Client: The target is a Fic/DOC family protein from Thalassolituus: MAELIASPVGPTFDSEHLCSIHNRLFGDVYPWAGQFRCTEISKGGMLFLPYAAIHRMICDVFSELHAEGLLQGLSKEAFAYRAAYYLGRINMIHPFREGNGRTQRILIDQLAELSGYAFEWSAVSGEQMAIACIAARQRLPDFSRHERLLALHTVDLP

The starting minibinder is: SNSEDDIVIPAEDILYRLRYFAKEGGFSLKEIADQAKKMIAKFKNPEIRANQEKALKELEKEI

Backbone model:
């Protein structure tokens, strides 16, 4: 029992993986845990992607990620730069009704582990992350805030 | 805390996002505009609503 609960869903880096993370985090909290939203949502006056396109757009994000070799073989700084891009892309889609932030962080943590990295999220305030997410959603996306936060807080795994 | 909800997004960024959603999401500009109209009524902050309305007016010029 504990092995199944403690074992991550196989890190396939696709829609199933993302939904399984959400279900693991929120299965006891929300009856819709692990499911993409089927309602339109907004945050801070910004509309998120229409729900009808979520599945295709998430698939596109993961296809790009796989085409980039799951960001393996990059220096710590280059990894943080590219990871910030994918974090921003998924945040813009906002595929779940709630719990997007924590779900995204776990996905990015699993991605970092493939390259021997980890993020120290405790060093990042909620306000810093909120500002970075908003900056990443703009027409000329400003990923520099995410890049700085991730680069400063990315460490080598022992 | 809703710190992201406290930040007012400029109308030009909203307009870009609506165009992006139409292009990448496979929707016509009219479909996106119609959806945006429905959502504008939900924004209680007048500054946020005004920026949404400004972006929508610009988008509609492209239809």
């Amino acid at each position: 029992m504990a092995e199944l609960i403690a074992s991550p869903v196989g890190p396939t880096f696709d829609s199933e993986h993302l939904c399984s993370i959400h279900n693991r985090l929120f299965g006891d909290v929300y009856p819709w845990a692990g499911q993409f939203r089927c309602t339109e949502i907004s945050k801070g006056g910004m509309l998120f992607l229409p729900y009808a396109a979520i599945h295709r757009m998430i698939c596109d994000v993961f296809s790009e990620l796989h085409a980039e070799g799951l960001l393996q073989g990059l220096s710590k700084e280059a990894f943080a730069y590219r990871a910030a891009y994918y974090l921003g892309r998924i945040n813009m889609i906002h595929p779940f009704r709630e719990g997007n932030g924590r779900t995204q962080r776990i996905l990015i943590d699993q991605l970092a582990e493939l390259s021997g990295y980890a993020f120290e999220w405790s060093a990042v305030s909620g306000e810093q992350m909120a500002i970075a997410c908003i900056a990443a959603r703009q027409r000329l996306p400003d990923f520099s805030r995410h890049e700085r936060l991730l680069a400063l807080h990315t460490v080598d795994l022992p | 805390s809703n710190s992201e909800d406290d930040i007012v997004i400029p109308a030009e960024d909203i307009l870009y996002r609506l165009r992006y959603f139409a292009k990448e999401g496979g929707f016509s500009l009219k479909e996106i505009a119609d959806q945006a109209k429905k959502m504008i009524a939900k924004f209680k902050n007048p500054e946020i609503r005004a920026n949404q309305e400004k972006a929508l007016k610009e988008l509609e010029k492209e239809i």

Consultant: Every structure and binding outcome here comes from prediction rather than measurement.

Client: Does Asp5→Phe make the binder less effective at binding the target?

Consultant: No, it is predicted to be more effective. The starting design has no reliable placement on the target, whereas this one docks with Phe5, in a binder loop, against target Ala130. Trading a charge for a hydrophobic ring probably suits that nonpolar spot. This becomes the running best.

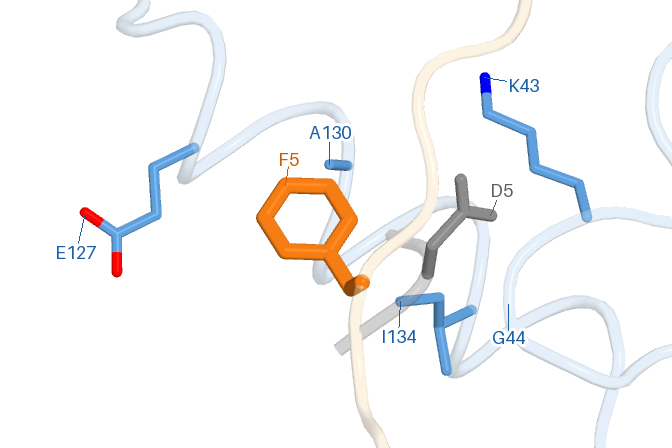
Asp5→Phe near target Ala130 and Ile134, with the old side chain gray, the new one orange and target residues blue. Throughout, dashed lines are the polar contacts of just the one model drawn; the text follows the consensus of the predictions, so the two can differ.

Client: If Glu24→Trp is added, would you call the result a stronger or weaker binder?

Consultant: Weaker, by prediction. Glu24, in the binder's first helix, rests against target Met57. With tryptophan, no convincing complex emerges, perhaps because the bulky ring cannot fit there. Glu24 stays.

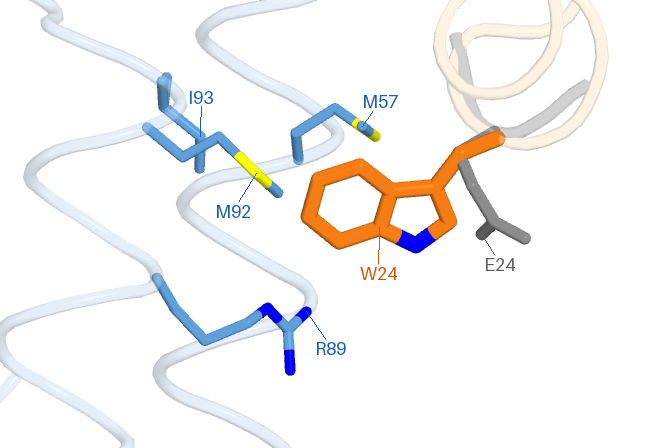
Glu24→Trp with target Met57, Arg89, Met92 and Ile93.

Client: Quick sanity check on Phe27→Leu: gain, loss, or wash?

Consultant: A predicted loss. The binder's loop residue Phe27 covers target Pro50, Ala52 and Ala53, and leucine leaves the docking uncertain. Those small nonpolar residues may need a broad ring over them, so Phe27 is kept.

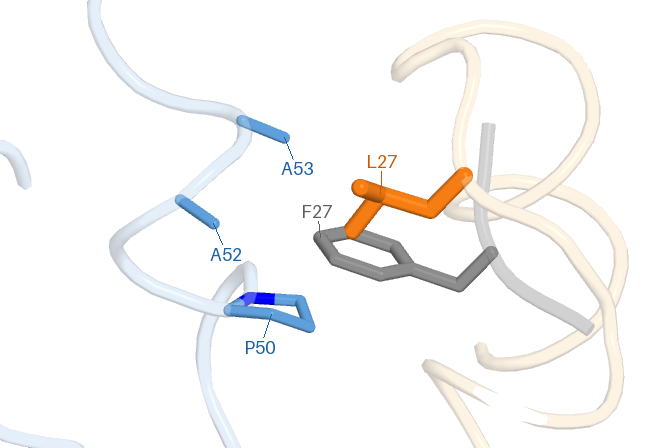
Phe27→Leu beside target Pro50, Ala52 and Ala53.

Client: Does Phe21→Trp render the binder less effective?

Consultant: Yes, less effective as modelled. From the binder's first helix, Phe21 touches target Leu47, Phe48, Leu49, Pro50 and Met92. The tryptophan design has no dependable binding mode and is dropped. Its larger ring may overfill this hydrophobic patch.

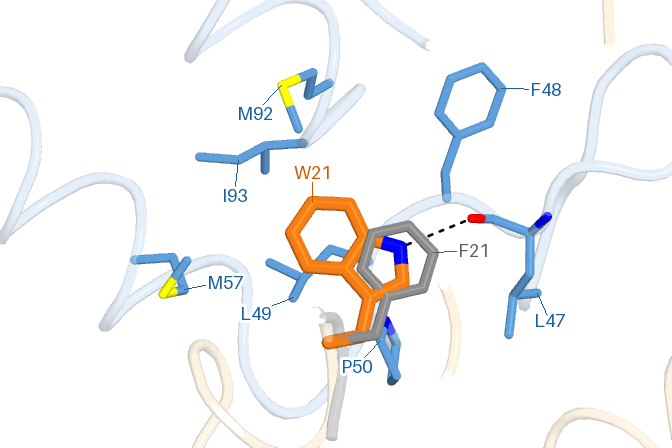
Phe21→Trp amid target Leu47, Phe48, Leu49, Pro50 and Met92.

Client: Would Ile7→Tyr give a stronger or weaker binder?

Consultant: The prediction is weaker. Ile7, in a binder loop, makes a hydrophobic contact with target Ile134. Tyrosine puts the binder's placement in doubt, possibly because a longer, polar-tipped ring matches that partner poorly. Ile7 remains.

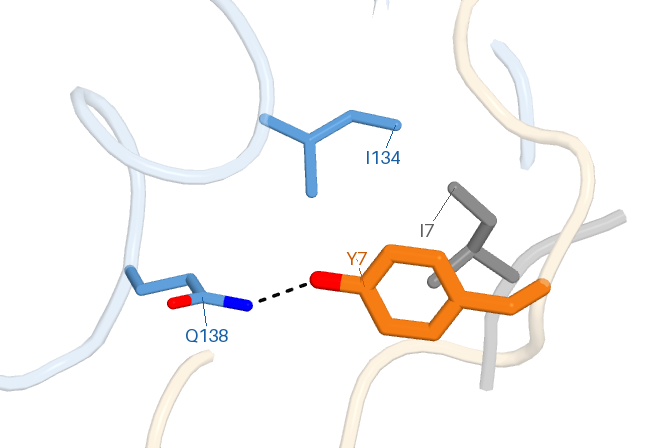
Ile7→Tyr near target Ile134 and Gln138.

Client: Is Phe43→Asn a gain, a loss, or a wash?

Consultant: A computed loss. Phe43, in the loop after the binder's second helix, lies across target Ser42, Gly45 and Leu47. Small, polar asparagine presumably cannot replace that flat surface, and no clear complex results. Phe43 stays.

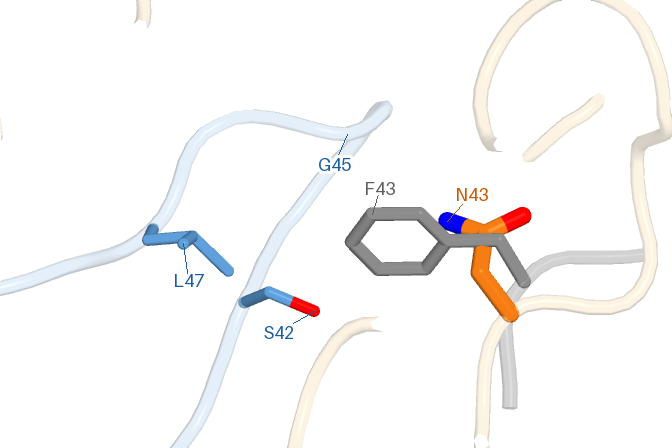
Phe43→Asn with target Ser42, Gly45 and Leu47.

Client: Does Arg17→Asn make binding less effective?

Consultant: Yes, that is the prediction. Arg17, in the binder's first helix, leans on target Met46 and Arg137 and hydrogen-bonds to the target backbone at Leu47 and Arg137. Asparagine removes the repulsion between the two arginines, yet the docking becomes unreliable. It is probably too short to make those bonds, and Arg17 is retained.

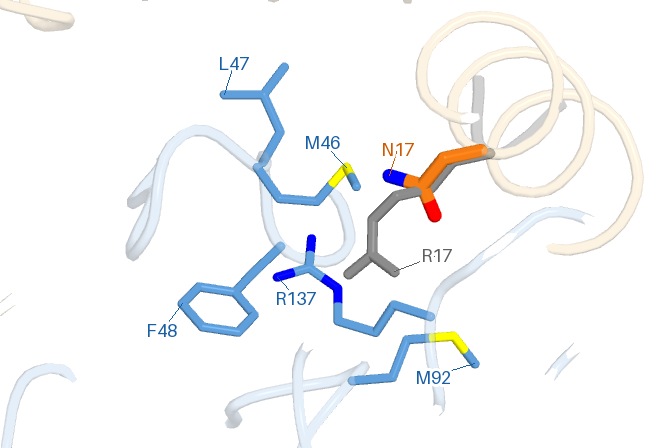
Arg17→Asn near target Met46, Leu47 and Arg137.

Client: With Gln35→Phe, would you call the binder stronger or weaker?

Consultant: Much stronger, as predicted. Gln35, in the binder's second helix, contacts target Glu40 and Pro50. Phenylalanine keeps both and adds target Leu47, plausibly burying more of the hydrophobic patch that binder Phe21 also touches. Elsewhere, binder Tyr16 picks up target Leu140. The running best now carries Asp5→Phe + Gln35→Phe.

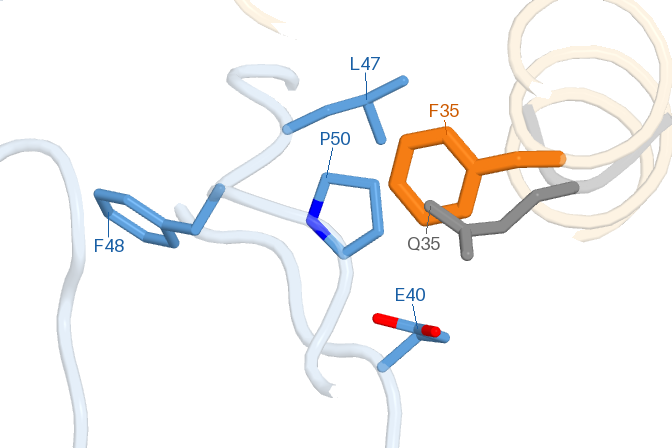
Gln35→Phe beside target Glu40, Leu47, Phe48 and Pro50.

Client: Quick check on Phe21→Ile: gain, loss, or wash?

Consultant: A large predicted loss. Where the binder's ring spans target Leu47 through Pro50 and Met92, isoleucine meets only Pro50. Being hydrophobic seems insufficient without the ring's reach, so the mutation is discarded.

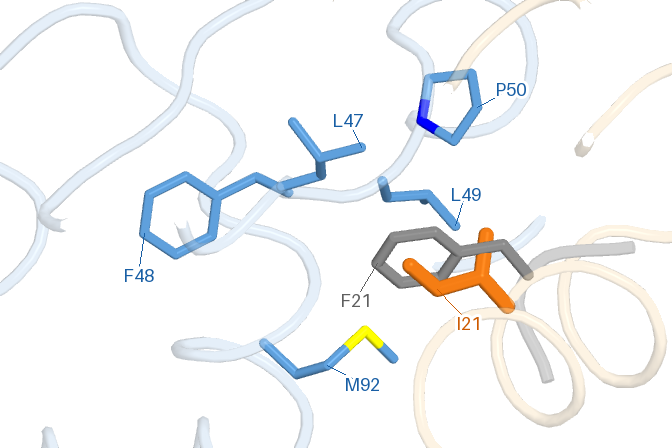
Phe21→Ile with target Leu47 through Pro50 and Met92.

Client: Does Gly25→Gln leave the binder less effective?

Consultant: Yes, far less in the model. Gly25, in the binder's first helix, hydrogen-bonds through its backbone to target Arg56. Glutamine preserves that bond and adds target Leu49 and Met57, while binder Phe5 gains target Ile131. However, binder Phe21 loses target Leu47, and binder Glu24 loses target Met57. The added side chain may displace more valuable contacts, and Gly25 stays.

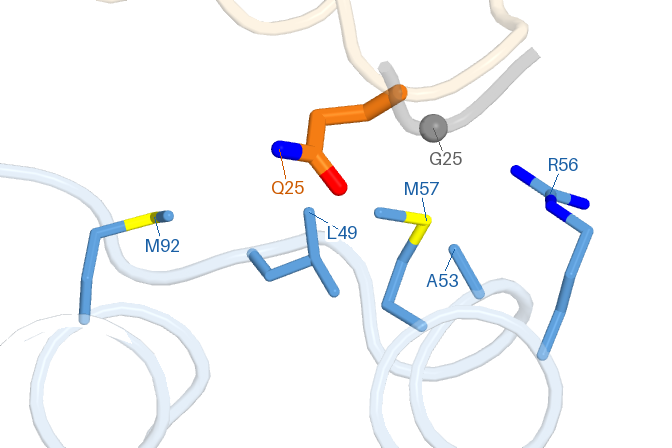
Gly25→Gln near target Leu49, Arg56 and Met57.

Client: Would Phe21→Leu make it stronger or weaker?

Consultant: Much weaker, by prediction. Of the ring's target partners, leucine retains only Leu49. As with isoleucine, a smaller branched side chain apparently cannot span the patch. The running best is unchanged.

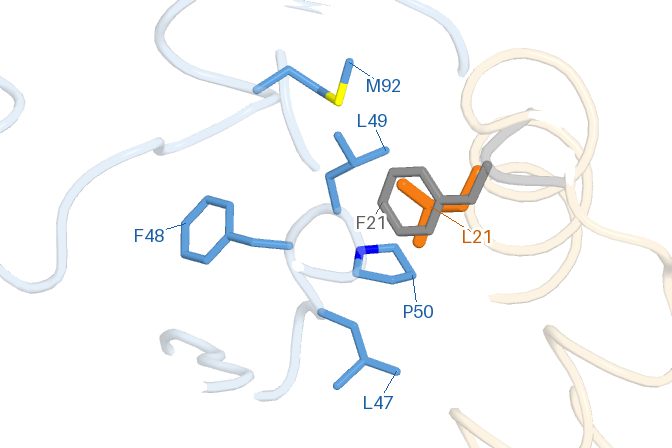
Phe21→Leu amid target Leu47, Phe48, Leu49, Pro50 and Met92.

Client: And Gly25→Met: gain, loss, or wash?

Consultant: A large computed loss. Glycine's backbone bond to target Arg56 gives way to a complex with no trustworthy arrangement. Since both polar glutamine and nonpolar methionine fare badly, the position may lack room or need glycine's backbone flexibility. The binder keeps Gly25.

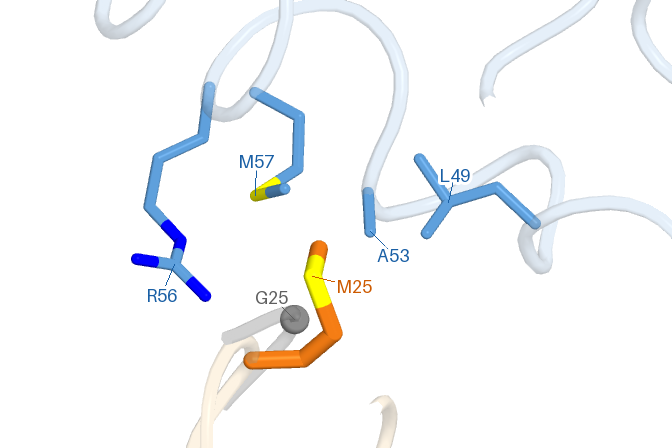
Gly25→Met beside target Leu49, Ala53, Arg56 and Met57.

Client: Does Phe21→Thr render the binder less effective?

Consultant: Yes, it is expected to be far less effective. Without the ring against target Leu47 through Pro50 and Met92, the binder has no well-defined placement. Threonine is likely too small and polar for this surface, so Phe21 remains.

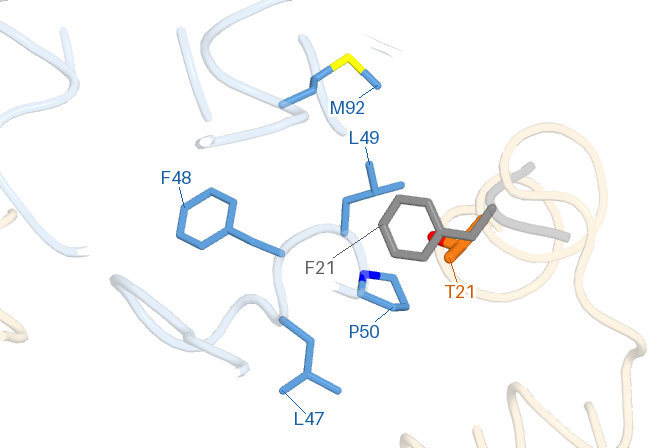
Phe21→Thr near target Leu47 through Pro50 and Met92.

Client: If Glu12→Val is made, is the result stronger or weaker?

Consultant: Weaker, as modelled. Glu12, in the binder's first helix, lies against target Arg139, which valine only grazes. Binder Tyr16 also loses target Leu140. Glutamate's length and negative charge probably suit the arginine better, and it stays.

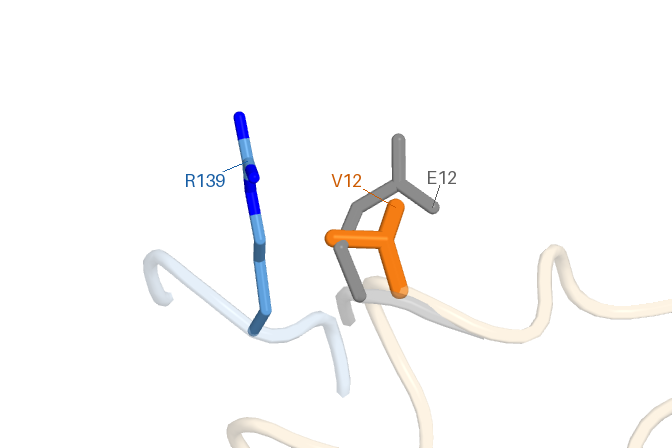
Glu12→Val next to target Arg139.

Client: Sanity check on Phe35→Ser: gain, loss, or wash?

Consultant: A large predicted loss. Serine removes the ring that meets target Glu40, Leu47 and Pro50, and the docking becomes uncertain. Together with the glutamine comparison, this suggests a need for nonpolar bulk. The binder retains Phe35.

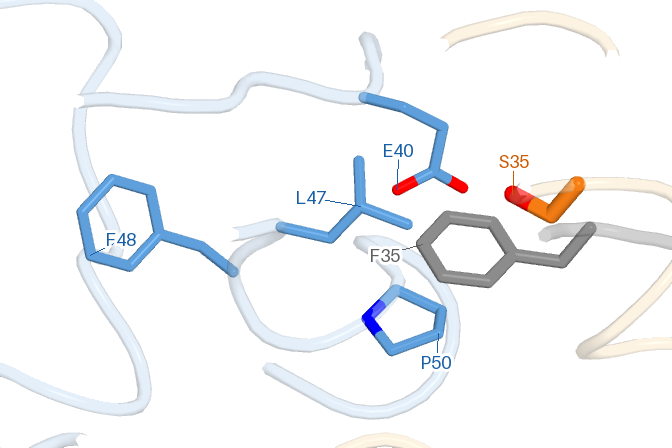
Phe35→Ser with target Glu40, Leu47, Phe48 and Pro50.

Client: Does Ile14→Thr make the binder less effective?

Consultant: No, more effective by prediction. Ile14, in the binder's first helix, has no consistent target contact, and threonine merely brushes target Gly45. Elsewhere, binder Arg17 gains target Met92 and binder Ile32 gains target Pro50, while binder Gln52 loses its hydrogen bond to the backbone of target Gly45. Threonine's own contact doesn't explain the improvement, though the binder may settle differently. The mutation joins the running best.

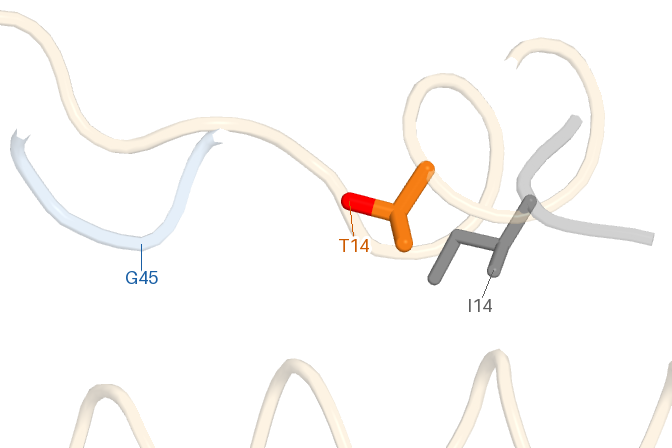
Ile14→Thr near target Gly45.

Client: Would you call the Asp13→Glu design stronger or weaker?

Consultant: Neither; predicted binding is comparable. Asp13, in the binder's first helix, skims target Ile134, Arg137 and Gln138. The longer glutamate rests on target Ile134 and forms a salt bridge with target Arg137. These contacts don't explain why nothing improves, and the running best keeps Asp13.

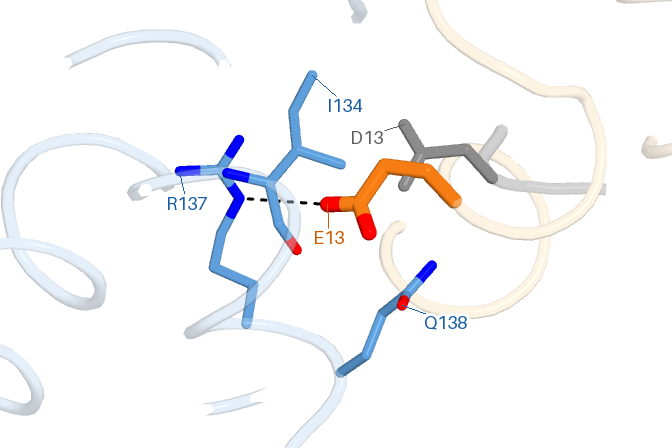
Asp13→Glu beside target Ile134, Arg137 and Gln138.

Client: Is Phe43→Val a gain, a loss, or a wash?

Consultant: A modelled loss. Valine gives up the ring's contacts with target Ser42, Gly45 and Leu47, and binder Ile32 loses target Pro50. Binder Ile48 now touches target Gly45, and binder Gln52 regains its bond there, apparently without compensating. As with asparagine, the side chain seems too small, so Phe43 stays.

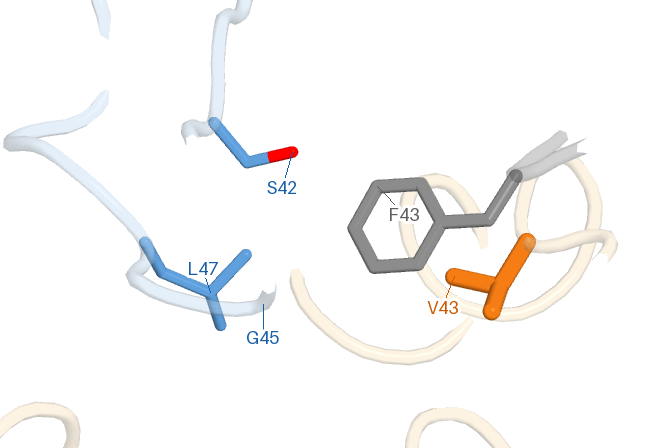
Phe43→Val near target Ser42, Gly45 and Leu47.

Client: Which design is best overall?

Consultant: The one carrying Asp5→Phe + Ile14→Thr + Gln35→Phe, which has a confidently modelled interface and is predicted to bind far better than the start: SNSEFDIVIPAEDTLYRLRYFAKEGGFSLKEIADFAKKMIAKFKNPEIRANQEKALKELEKEI

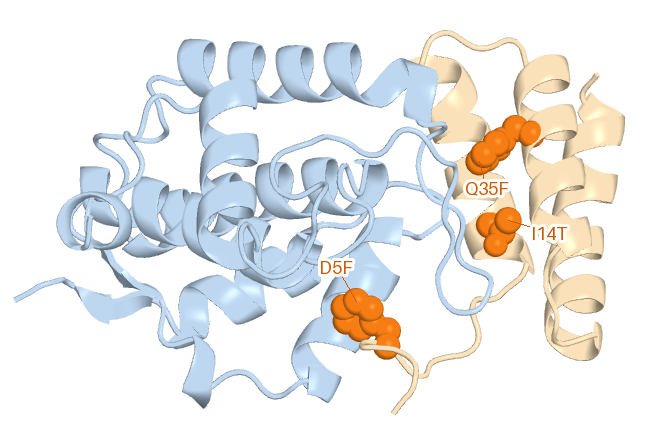
The whole final complex, with the target pale blue, the binder pale orange and the side chains of Asp5→Phe + Ile14→Thr + Gln35→Phe as orange spheres.

Client: What does this target want from a binder?

Consultant: The predictions favor aromatic coverage of the hydrophobic surface around target Leu47 and Pro50, supplied by binder Phe21, Phe27, Phe35 and Phe43. Phenylalanine beats every alternative tried at those positions. Binder Ile32 and Met39 add to that coverage, although neither is varied.

On target Ala130 and Ile134, they favor the binder's nonpolar Ile7. Binder Phe5 helps when introduced, but is not among the final design's steady contacts.

Along the binder's first helix, they favor Glu12 toward target Arg139, threonine over isoleucine at position 14, long Arg17 reaching the backbone of target Leu47, and Glu24 and Gly25 offering their backbones to target Arg56. Binder Tyr16 contacts target Gln138 through Leu140, and binder Tyr20 hydrogen-bonds to target Arg89, but no mutation tests either tyrosine.

The predictions argue against shrinking the binder's central rings, enlarging Phe21, shortening Arg17, or adding bulk at positions 7, 24 and 25. Extra contacts, even a salt bridge, do not guarantee better predicted binding, especially when existing ones are lost.